Biochemist: The target is a YdhG-like domain-containing protein from Lactobacillaceae.

Target sequence: MPSRVKVTDTNDYINKAAIAAQPILSTLAQLITSELLDFTAKIKWNLPFYEHDKQYVSIAAYQAHVSLSISADLDDATLTAAKTAGYATGQKRLNIGLDQPVPVALVRQVLQLIA

Starting nanobody: QVQLVESGGGLVQAGDSLRLSCAASGRTFRGTLMAWFRQAPGKEREFVAAIITSNDYTYYADSVRGRFTISKDNAKNTVNLRMNSLKSEDTAIYYCAAIVRRPNSSGGNGDYDVYWGQGTQVTVSS

Predicted structure:
């Protein structure tokens, strides 16, 4: 049973993440703070969260990808843009494979859904 | 299977520039993420910059963005880190890393090997 190392803030989470995920996590954190100026960073469920009112975004590293998850459903335009660019999605999330670049324009589009 | 050798470290003054090089042997760079990490005494190793060798996409830690530039030379199998406007906080051992996907990993389920160089010391005096 794997144990999870408790993290204190986003930077600590990133430094403890798998080496291959750290560049992606670092870039996503920078985009979140630059696009969502009123959001406050915290740790929830041992993950970075950024919250303002009822809206949130979080990032998480998994074995083969990093997820950007938001409090709103992705709209059809965003789902289409992700599919066209080759990035997997869920109802409220964008996944970035560890061997994929961070799709900056697409990430900004996702973040605007909760701005 | 991949050997990495860093060079270019040294003692410099705050505000100076320095260029680190990482020479790779054993494999081509294609499909490899090449990165620089650093570790100051008593601290955890931290990400600095990375480049995807197949398409030159680059990543930077927030603390170095705008000051450091990562680049590669496929002909020489080298990755370089140009460090401008150096600060005392940049003092660390800098490590080159190659993050290589293992062959036959269907689905890419996190089967990556990380190869490290020996490190090169950068010391920035105030």
């Amino acid at each position: 049973m794997p144990s999870r190392v408790k993290v204190t803030d986003t930077n600590d989470y990133i430094n403890k993440a798998a080496i291959a995920a750290q560049p992606i996590l670092s870039t996503l954190a920078q985009l979140i703070t630059s696009e969502l100026l009123d959001f406050t960073a915290k740790i929830k469920w041992n993950l970075p969260f950024y919250e303002h009112d009822k809206q949130y975004v979080s990032i998480a590293a998994y074995q083969a990808h990093v997820s950007l998850s938001i409090s709103a459903d992705l709209d059809d335009a965003t789902l289409t843009a992700a599919k066209t660019a080759g990035y997997a999605t869920g109802q409220k999330r964008l996944n970035i494979g560890l061997d994929q670049p961070v799709p900056v324009a697409l990430v900004r589009q996702v973040l605007q859904l909760i701005a | 299977q991949v050997q990495l050798v860093e060079s270019g470290g040294g003692l410099v003054q705050a505000g100076d520039s320095l260029r680190l090089s990482c020479a790779a042997s054993g494999r081509t760079f294609r499909g490899t993420l090449m990165a620089w990490f650093r570790q100051a005494p008593g601290k955890e190793r931290e990400f600095v910059a990375a480049i995807i060798t197949s398409n030159d996409y680059t990543y930077y830690a927030d603390s170095v963005r705008g000051r450091f530039t990562i680049s590669k030379d496929n002909a020489k199998n080298t990755v370089n880190l140009r460090m401008n406007s150096l600060k005392s906080e940049d003092t660390a051992i800098y490590y080159c890393a190659a993050i290589v996907r293992r062959p036959n990993s269907s689905g890419g389920n996190g089967d990556y090997d990380v190869y490290w160089g020996q490190g090169t010391q950068v010391t920035v005096s105030s």

Structural biologist: All the structures and binding effects here are computed predictions rather than measurements.

Biochemist: Numbering each chain sequentially, what is the binding consequence of Ile52Val in the nanobody's CDR2?

Structural biologist: Reduced predicted binding. Ile52 rests against target Pro101, whereas valine makes no lasting contact. Being one carbon shorter, it probably cannot reach the proline ring. The starting design remains the parent.

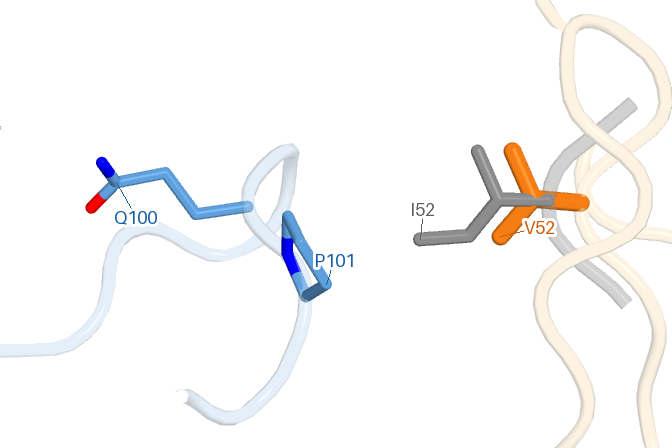
Ile52Val near target Gln100 and Pro101, with the old side chain gray, the new one orange and target residues blue. These views use one predicted model apiece and draw its polar contacts as dashes; the text counts only contacts that most of the models share.

Biochemist: How would Ala50Gly/Arg101Lys/Tyr112Asn, across CDR2 and CDR3, change the interaction?

Structural biologist: It would weaken it greatly, by prediction. In the parent, Ala50 meets target Pro23, Arg101 forms a salt bridge with target Asp99, and Tyr112 lies against target Leu98. The mutant cannot be placed reliably. Lost hydrophobic surface may matter, but no replacement is isolated.

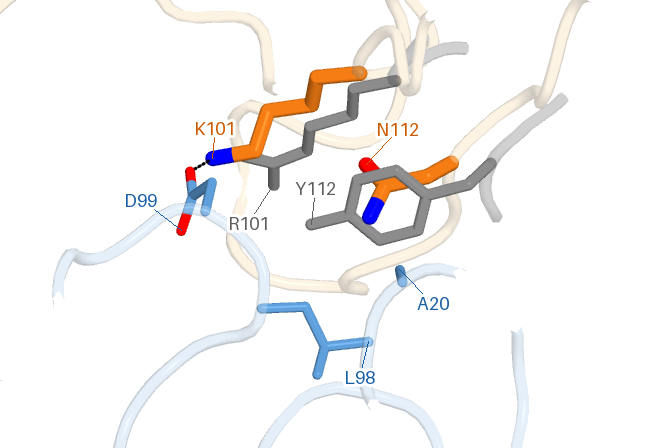
Tyr112Asn and Arg101Lys with target Ala20, Leu98 and Asp99.

Biochemist: What is the effect of Gly108Glu/Gly110Thr/Val114Ile in CDR3?

Structural biologist: Negative, as modelled. Position 108 loses a faint contact with target Ala64, while 110 still grazes target Gln63 and Ala64, and 114 still meets target Ile19. Such small differences don't explain the decline.

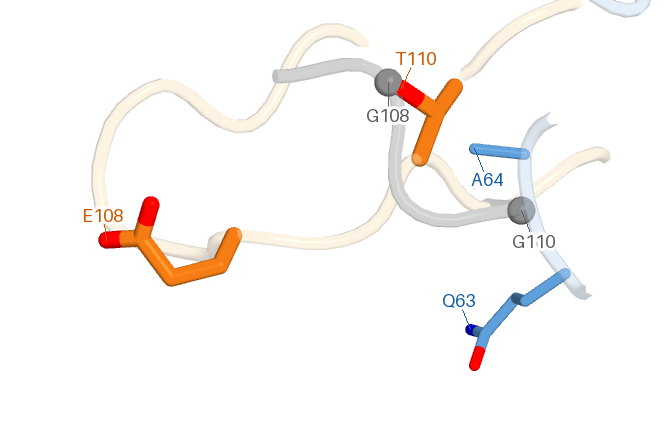
Gly110Thr and Gly108Glu with target Gln63 and Ala64.

Biochemist: Is Leu33Ile/Ile52Leu/Asn104Val, one replacement in each CDR, likely to hurt?

Structural biologist: No, it is predicted to help, and this mutant becomes the parent. Leu52 keeps the contact with target Pro101 and extends to Asp99 and Gln100 in the same loop. Position 33 shifts its light contacts from target Ala20 and Pro23 to Ala20 and Leu98, and 104 has no stable contact either way. Leucine branches farther from the backbone than isoleucine and may fit that loop better, though the credit could be shared.

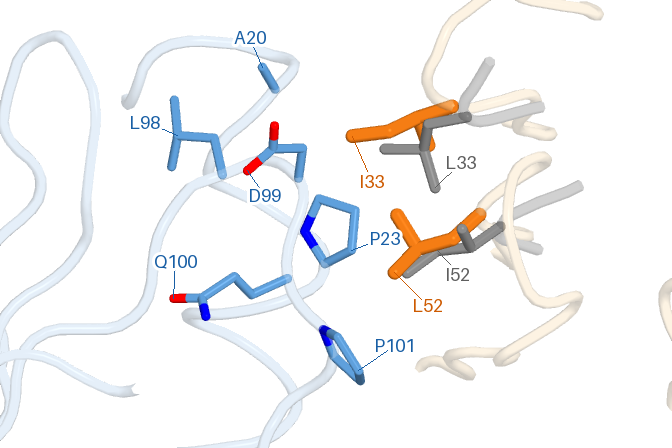
Ile52Leu and Leu33Ile with target Ala20, Pro23 and Leu98 through Pro101.

Biochemist: Summarise the consequence of Tyr57Arg/Asn109Leu/Val114Ile, in CDR2 and CDR3.

Structural biologist: Sharply reduced predicted binding. The parent sets Tyr57 against target Pro101 and Val114 against target Ile19, while its Asn109 backbone hydrogen-bonds to target Gln63. No dependable complex emerges for the mutant. A flexible, charged arginine may substitute poorly for an aromatic ring on proline, but the other replacements could contribute.

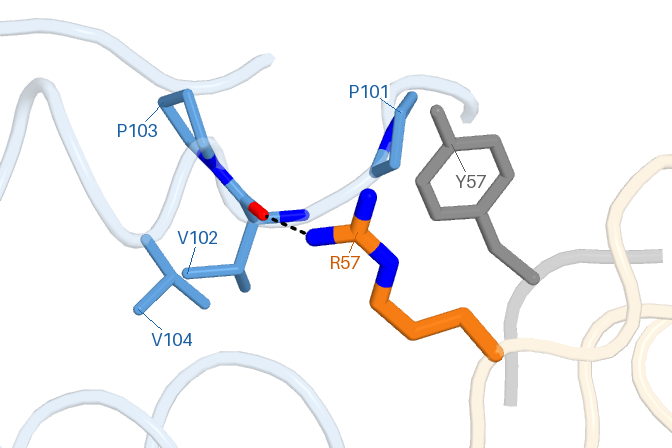
Tyr57Arg with target Pro101, Val102, Pro103 and Val104.

Biochemist: How would Arg101Lys alone change the interaction?

Structural biologist: It is expected to strengthen it, so Lys101 is carried forward. Both side chains form a salt bridge from CDR3 to target Asp99, so the contacts don't reveal why lysine does better. This suggests the earlier loss with Ala50Gly/Arg101Lys/Tyr112Asn involves the other replacements, although the parent differs.

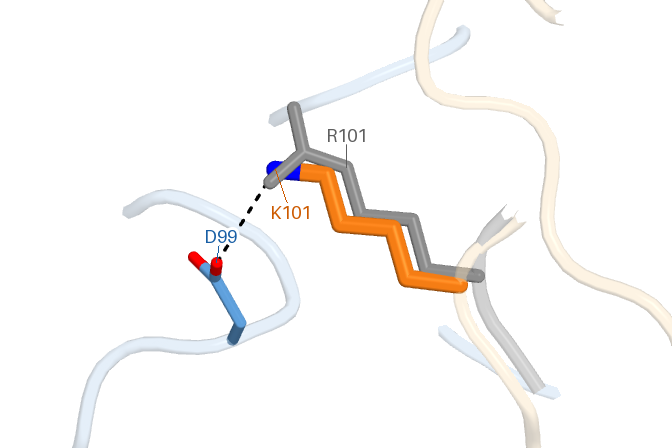
Arg101Lys with target Asp99.

Biochemist: Briefly, what is the effect of Ile33Met/Leu52Tyr/Tyr57Pro, in CDR1 and CDR2?

Structural biologist: Strongly negative, in the prediction. Met33 reaches target Pro23, and Tyr52 lies against target Gln100 and Pro101 while hydrogen-bonding to the target backbone at Asp99 and Gln100. But Pro57 only skims target Pro101, giving up tyrosine's packing and its bond to the backbone of target Val102. Binder Tyr59 also moves its hydrogen bond from target Gln100 to Val102, and binder Asp111 loses one to target Gln63. The new contacts apparently cannot offset this disruption.

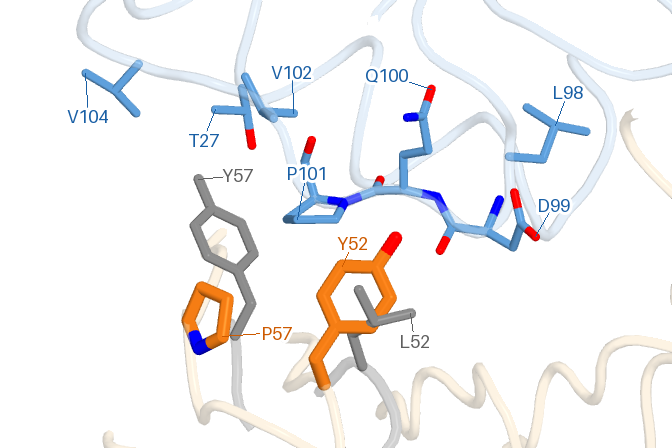
Leu52Tyr and Tyr57Pro with target Thr27, Leu98 through Val102, and Val104.

Biochemist: Is Thr28Ile in CDR1 likely to hurt?

Structural biologist: Yes, it is predicted to. Neither residue holds a contact with the target, yet binder Leu52 loses its packing against target Asp99 and Gln100. The effect may be indirect, by a route the contacts don't show.

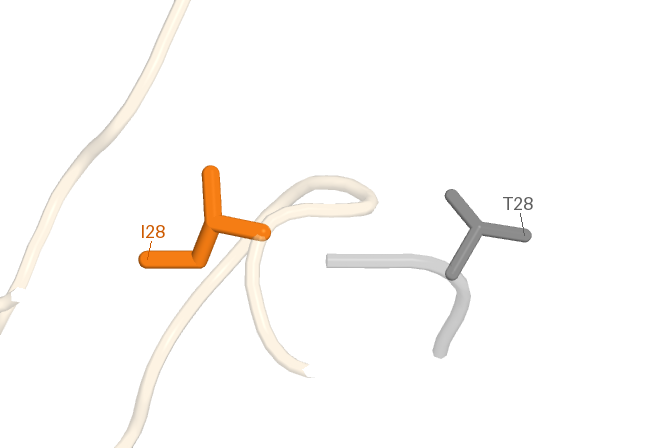
Thr28Ile, with the old binder laid onto the new pose and no target residue close enough to draw.

Biochemist: What is the binding consequence of Tyr59Ile in CDR2?

Structural biologist: Greatly reduced binding, as computed. Tyr59 spans two parts of the target, lying against helical Pro23 and Ile24 and hydrogen-bonding to the loop backbone at Gln100. Isoleucine, shorter and without a hydroxyl, keeps only Pro23. Binder Tyr112 gains contact with target Asp99, but binder Leu52 loses target Asp99 and Gln100. Tyrosine's bridge probably helps seat CDR2.

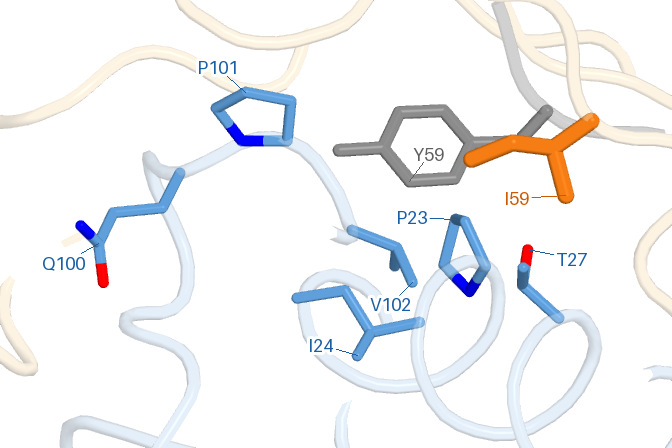
Tyr59Ile with target Pro23, Ile24, Thr27 and Gln100 through Val102.

Biochemist: How would Tyr59Trp/Asn109Pro/Gly110Gln change the interaction?

Structural biologist: It would weaken it severely, by prediction. In CDR3, Pro109 sits more firmly against target Gln63, and Gln110 brushes target Gln63 and Ala64. Trp59, like isoleucine, retains only target Pro23, and binder Leu52 suffers the same losses. Aromatic character alone seems insufficient at 59, though tryptophan isn't tested separately.

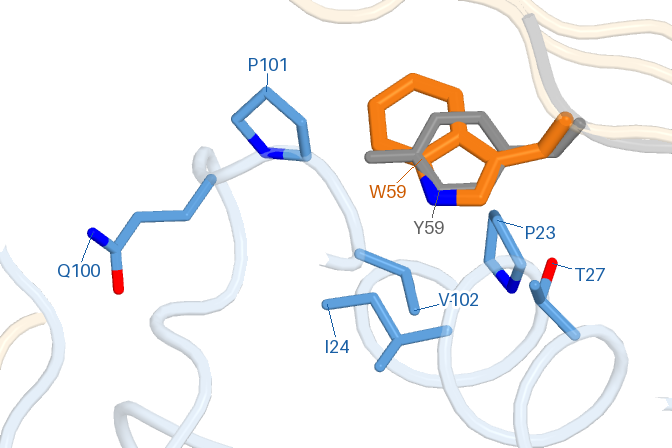
Tyr59Trp with target Pro23, Ile24, Thr27 and Gln100 through Val102.

Biochemist: In short, what is the effect of Asn109Asp/Tyr112Lys/Val114Met in CDR3?

Structural biologist: Strongly negative, as modelled. The parent's Asn109 grazes target Gln63, its Tyr112 covers target Ala20 and Leu98, and its Val114 meets target Ile19. The mutant's placement is too uncertain to assign contacts. Putting charged lysine on a nonpolar patch is one plausible cause.

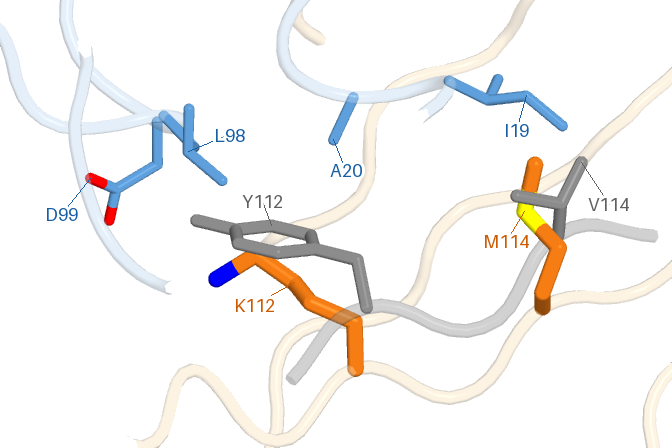
Tyr112Lys and Val114Met with target Ile19, Ala20, Leu98 and Asp99.

Biochemist: Is Gly31Ile in CDR1 likely to hurt?

Structural biologist: No, predicted binding stays about the same, and the parent is kept. Neither residue engages the target steadily, so the added hydrophobic side chain presumably has nothing there to bury.

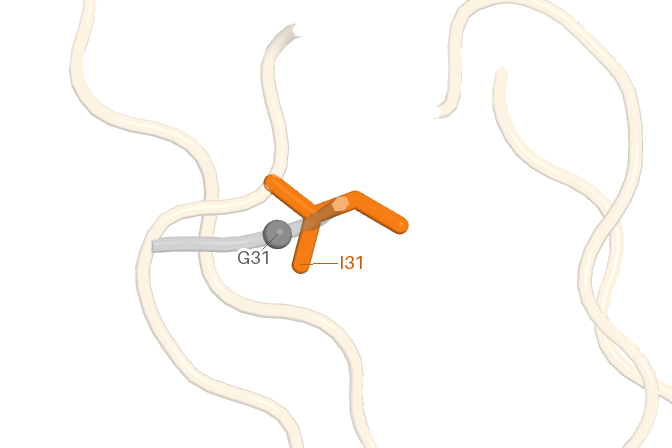
Gly31Ile, with no target residue close enough to draw.

Biochemist: Summarise the consequence of Ile99Trp in CDR3.

Structural biologist: Greatly reduced predicted binding. Ile99 fits against Ile19 and Ala20 on a helical part of the target, and with tryptophan no convincing bound arrangement appears. Both are hydrophobic, so the likely problem is an indole too bulky for the space.

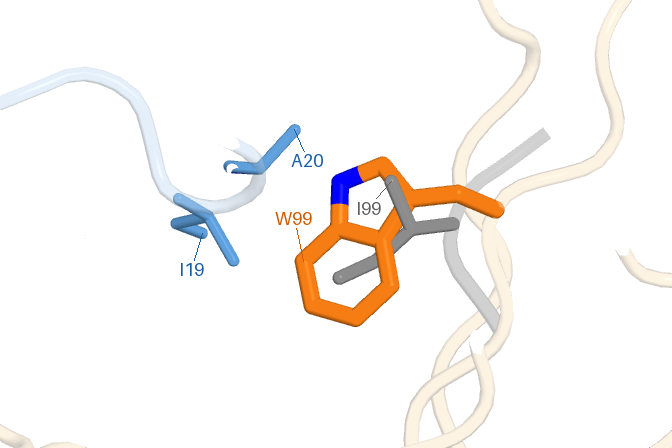
Ile99Trp with target Ile19 and Ala20.

Biochemist: How would Gly31Ile/Gly108Thr/Gly110Val, in CDR1 and CDR3, change the interaction?

Structural biologist: It is predicted to strengthen it, making this the new parent. Positions 31 and 108 still make no lasting contact. Where Gly110 only brushes target Gln63, Val110 hydrogen-bonds to it through its own backbone. Valine restricts the backbone more than glycine and might hold the loop in a useful shape, but no mutant tests it alone.

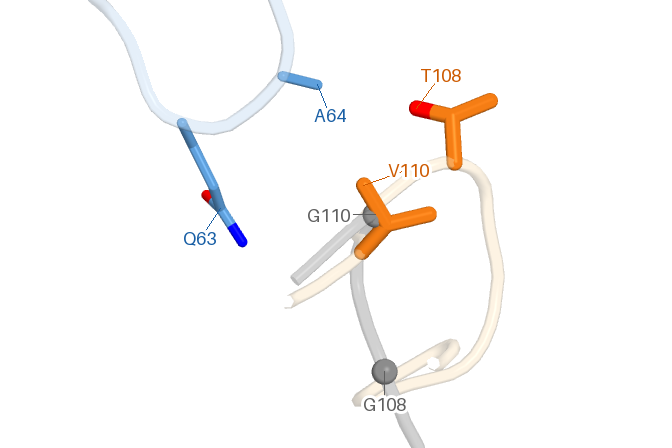
Gly110Val and Gly108Thr with target Gln63 and Ala64.

Biochemist: Briefly, what is the effect of Thr32Tyr/Ala50Met/Val110Ser, spanning all three CDRs?

Structural biologist: Strongly negative, as computed. In the parent, Thr32 rests on target Asp99, Ala50 meets target Pro23, and Val110 makes that backbone bond. The mutant has no trustworthy position on the target. Larger side chains at 32 and 50 may crowd the interface, or serine may loosen CDR3.

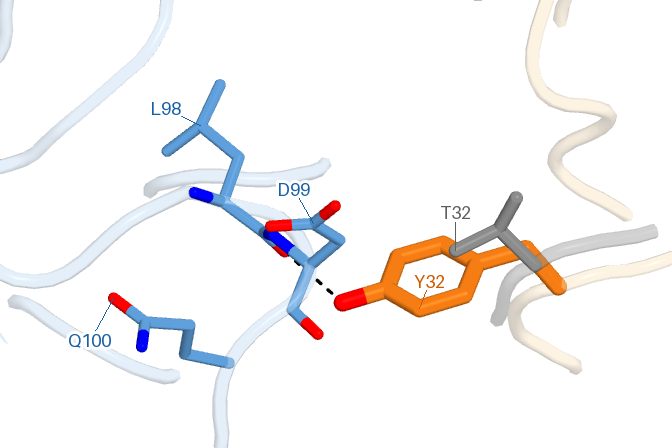
Thr32Tyr with target Leu98, Asp99 and Gln100.

Biochemist: Is Leu52Lys/Tyr59Trp/Asp111His, in CDR2 and CDR3, likely to hurt?

Structural biologist: Yes, weaker binding is expected. Lys52 trades leucine's packing along the target loop for a hydrogen bond to its Asp99 backbone. Trp59 again keeps only target Pro23, and position 111 still just grazes target Gln63. Binder Ile33 and Lys101 gain packing against target Asp99, but binder Tyr57 and Ile99 lose theirs against target Val102 and Ile19, respectively. The lost nonpolar contact probably outweighs the gains.

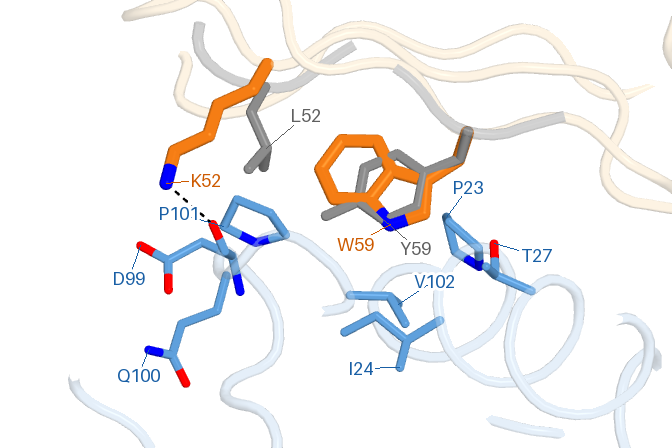
Tyr59Trp and Leu52Lys with target Pro23, Ile24, Thr27 and Asp99 through Val102.

Biochemist: What is the binding consequence of Thr108Gly in CDR3?

Structural biologist: Essentially unaltered predicted binding, so the parent keeps Thr108. Neither residue has a stable target contact. Since Gly31Ile alone is also neutral, Val110 looks like the likeliest source of the gain when those three arrive together.

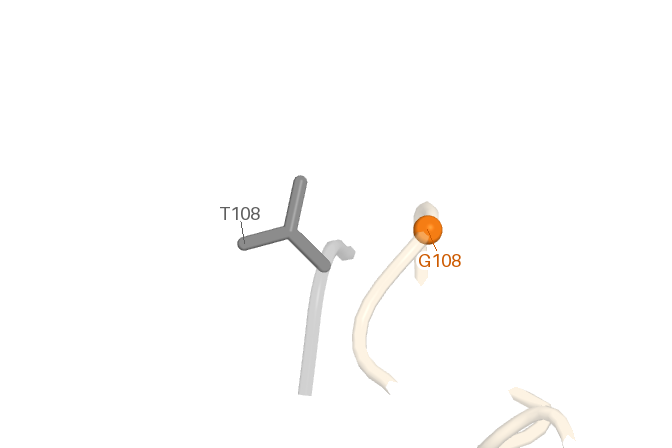
Thr108Gly, with no target residue close enough to draw.

Biochemist: Which design is best overall?

Structural biologist: The current parent, carrying Gly31Ile/Leu33Ile/Ile52Leu/Arg101Lys/Asn104Val/Gly108Thr/Gly110Val. It is predicted to bind far better than the starting nanobody, with a confidently modelled interface.

Final sequence: QVQLVESGGGLVQAGDSLRLSCAASGRTFRITIMAWFRQAPGKEREFVAAILTSNDYTYYADSVRGRFTISKDNAKNTVNLRMNSLKSEDTAIYYCAAIVKRPVSSGTNVDYDVYWGQGTQVTVSS

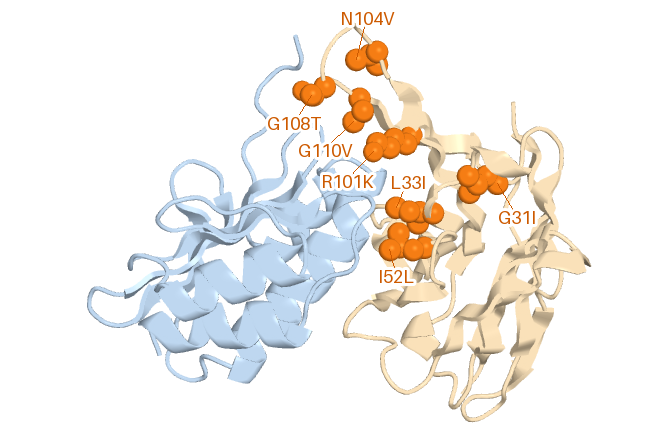
The whole final complex, with the target pale blue, the binder pale orange and side chains that differ from the start as orange spheres.

Biochemist: What does this target want from a binder?

Structural biologist: The predictions favor closely fitting nonpolar side chains on its helical surface. Binder Phe37, Ile99, Val114 and Trp116 surround target Ile19, binder Phe47 and the small Ala50 meet target Pro23, and binder Tyr112 covers target Ala20 and Leu98. Along the target loop from Asp99 to Val102, they favor leucine at binder position 52 and tyrosines at 57 and 59, which combine ring packing with hydrogen bonds to the target backbone.

Around that core, they favor binder Lys101 opposite target Asp99, and probably binder Val110 beside target Gln63. The framework adds a salt bridge from Glu44 to target Lys16 and hydrogen bonds from Tyr60 and Arg65 to target Gln30, though no mutant tests the framework.

The clearest things to avoid in the binder are shortening 52 to valine, replacing Tyr59 with isoleucine and enlarging 99 to tryptophan. Combined mutants also argue, less directly, against giving up the tyrosines at 57 and 112 or adding bulk at 32 and 50. Even a replacement outside the contacts, such as Thr28Ile, can lower predicted binding.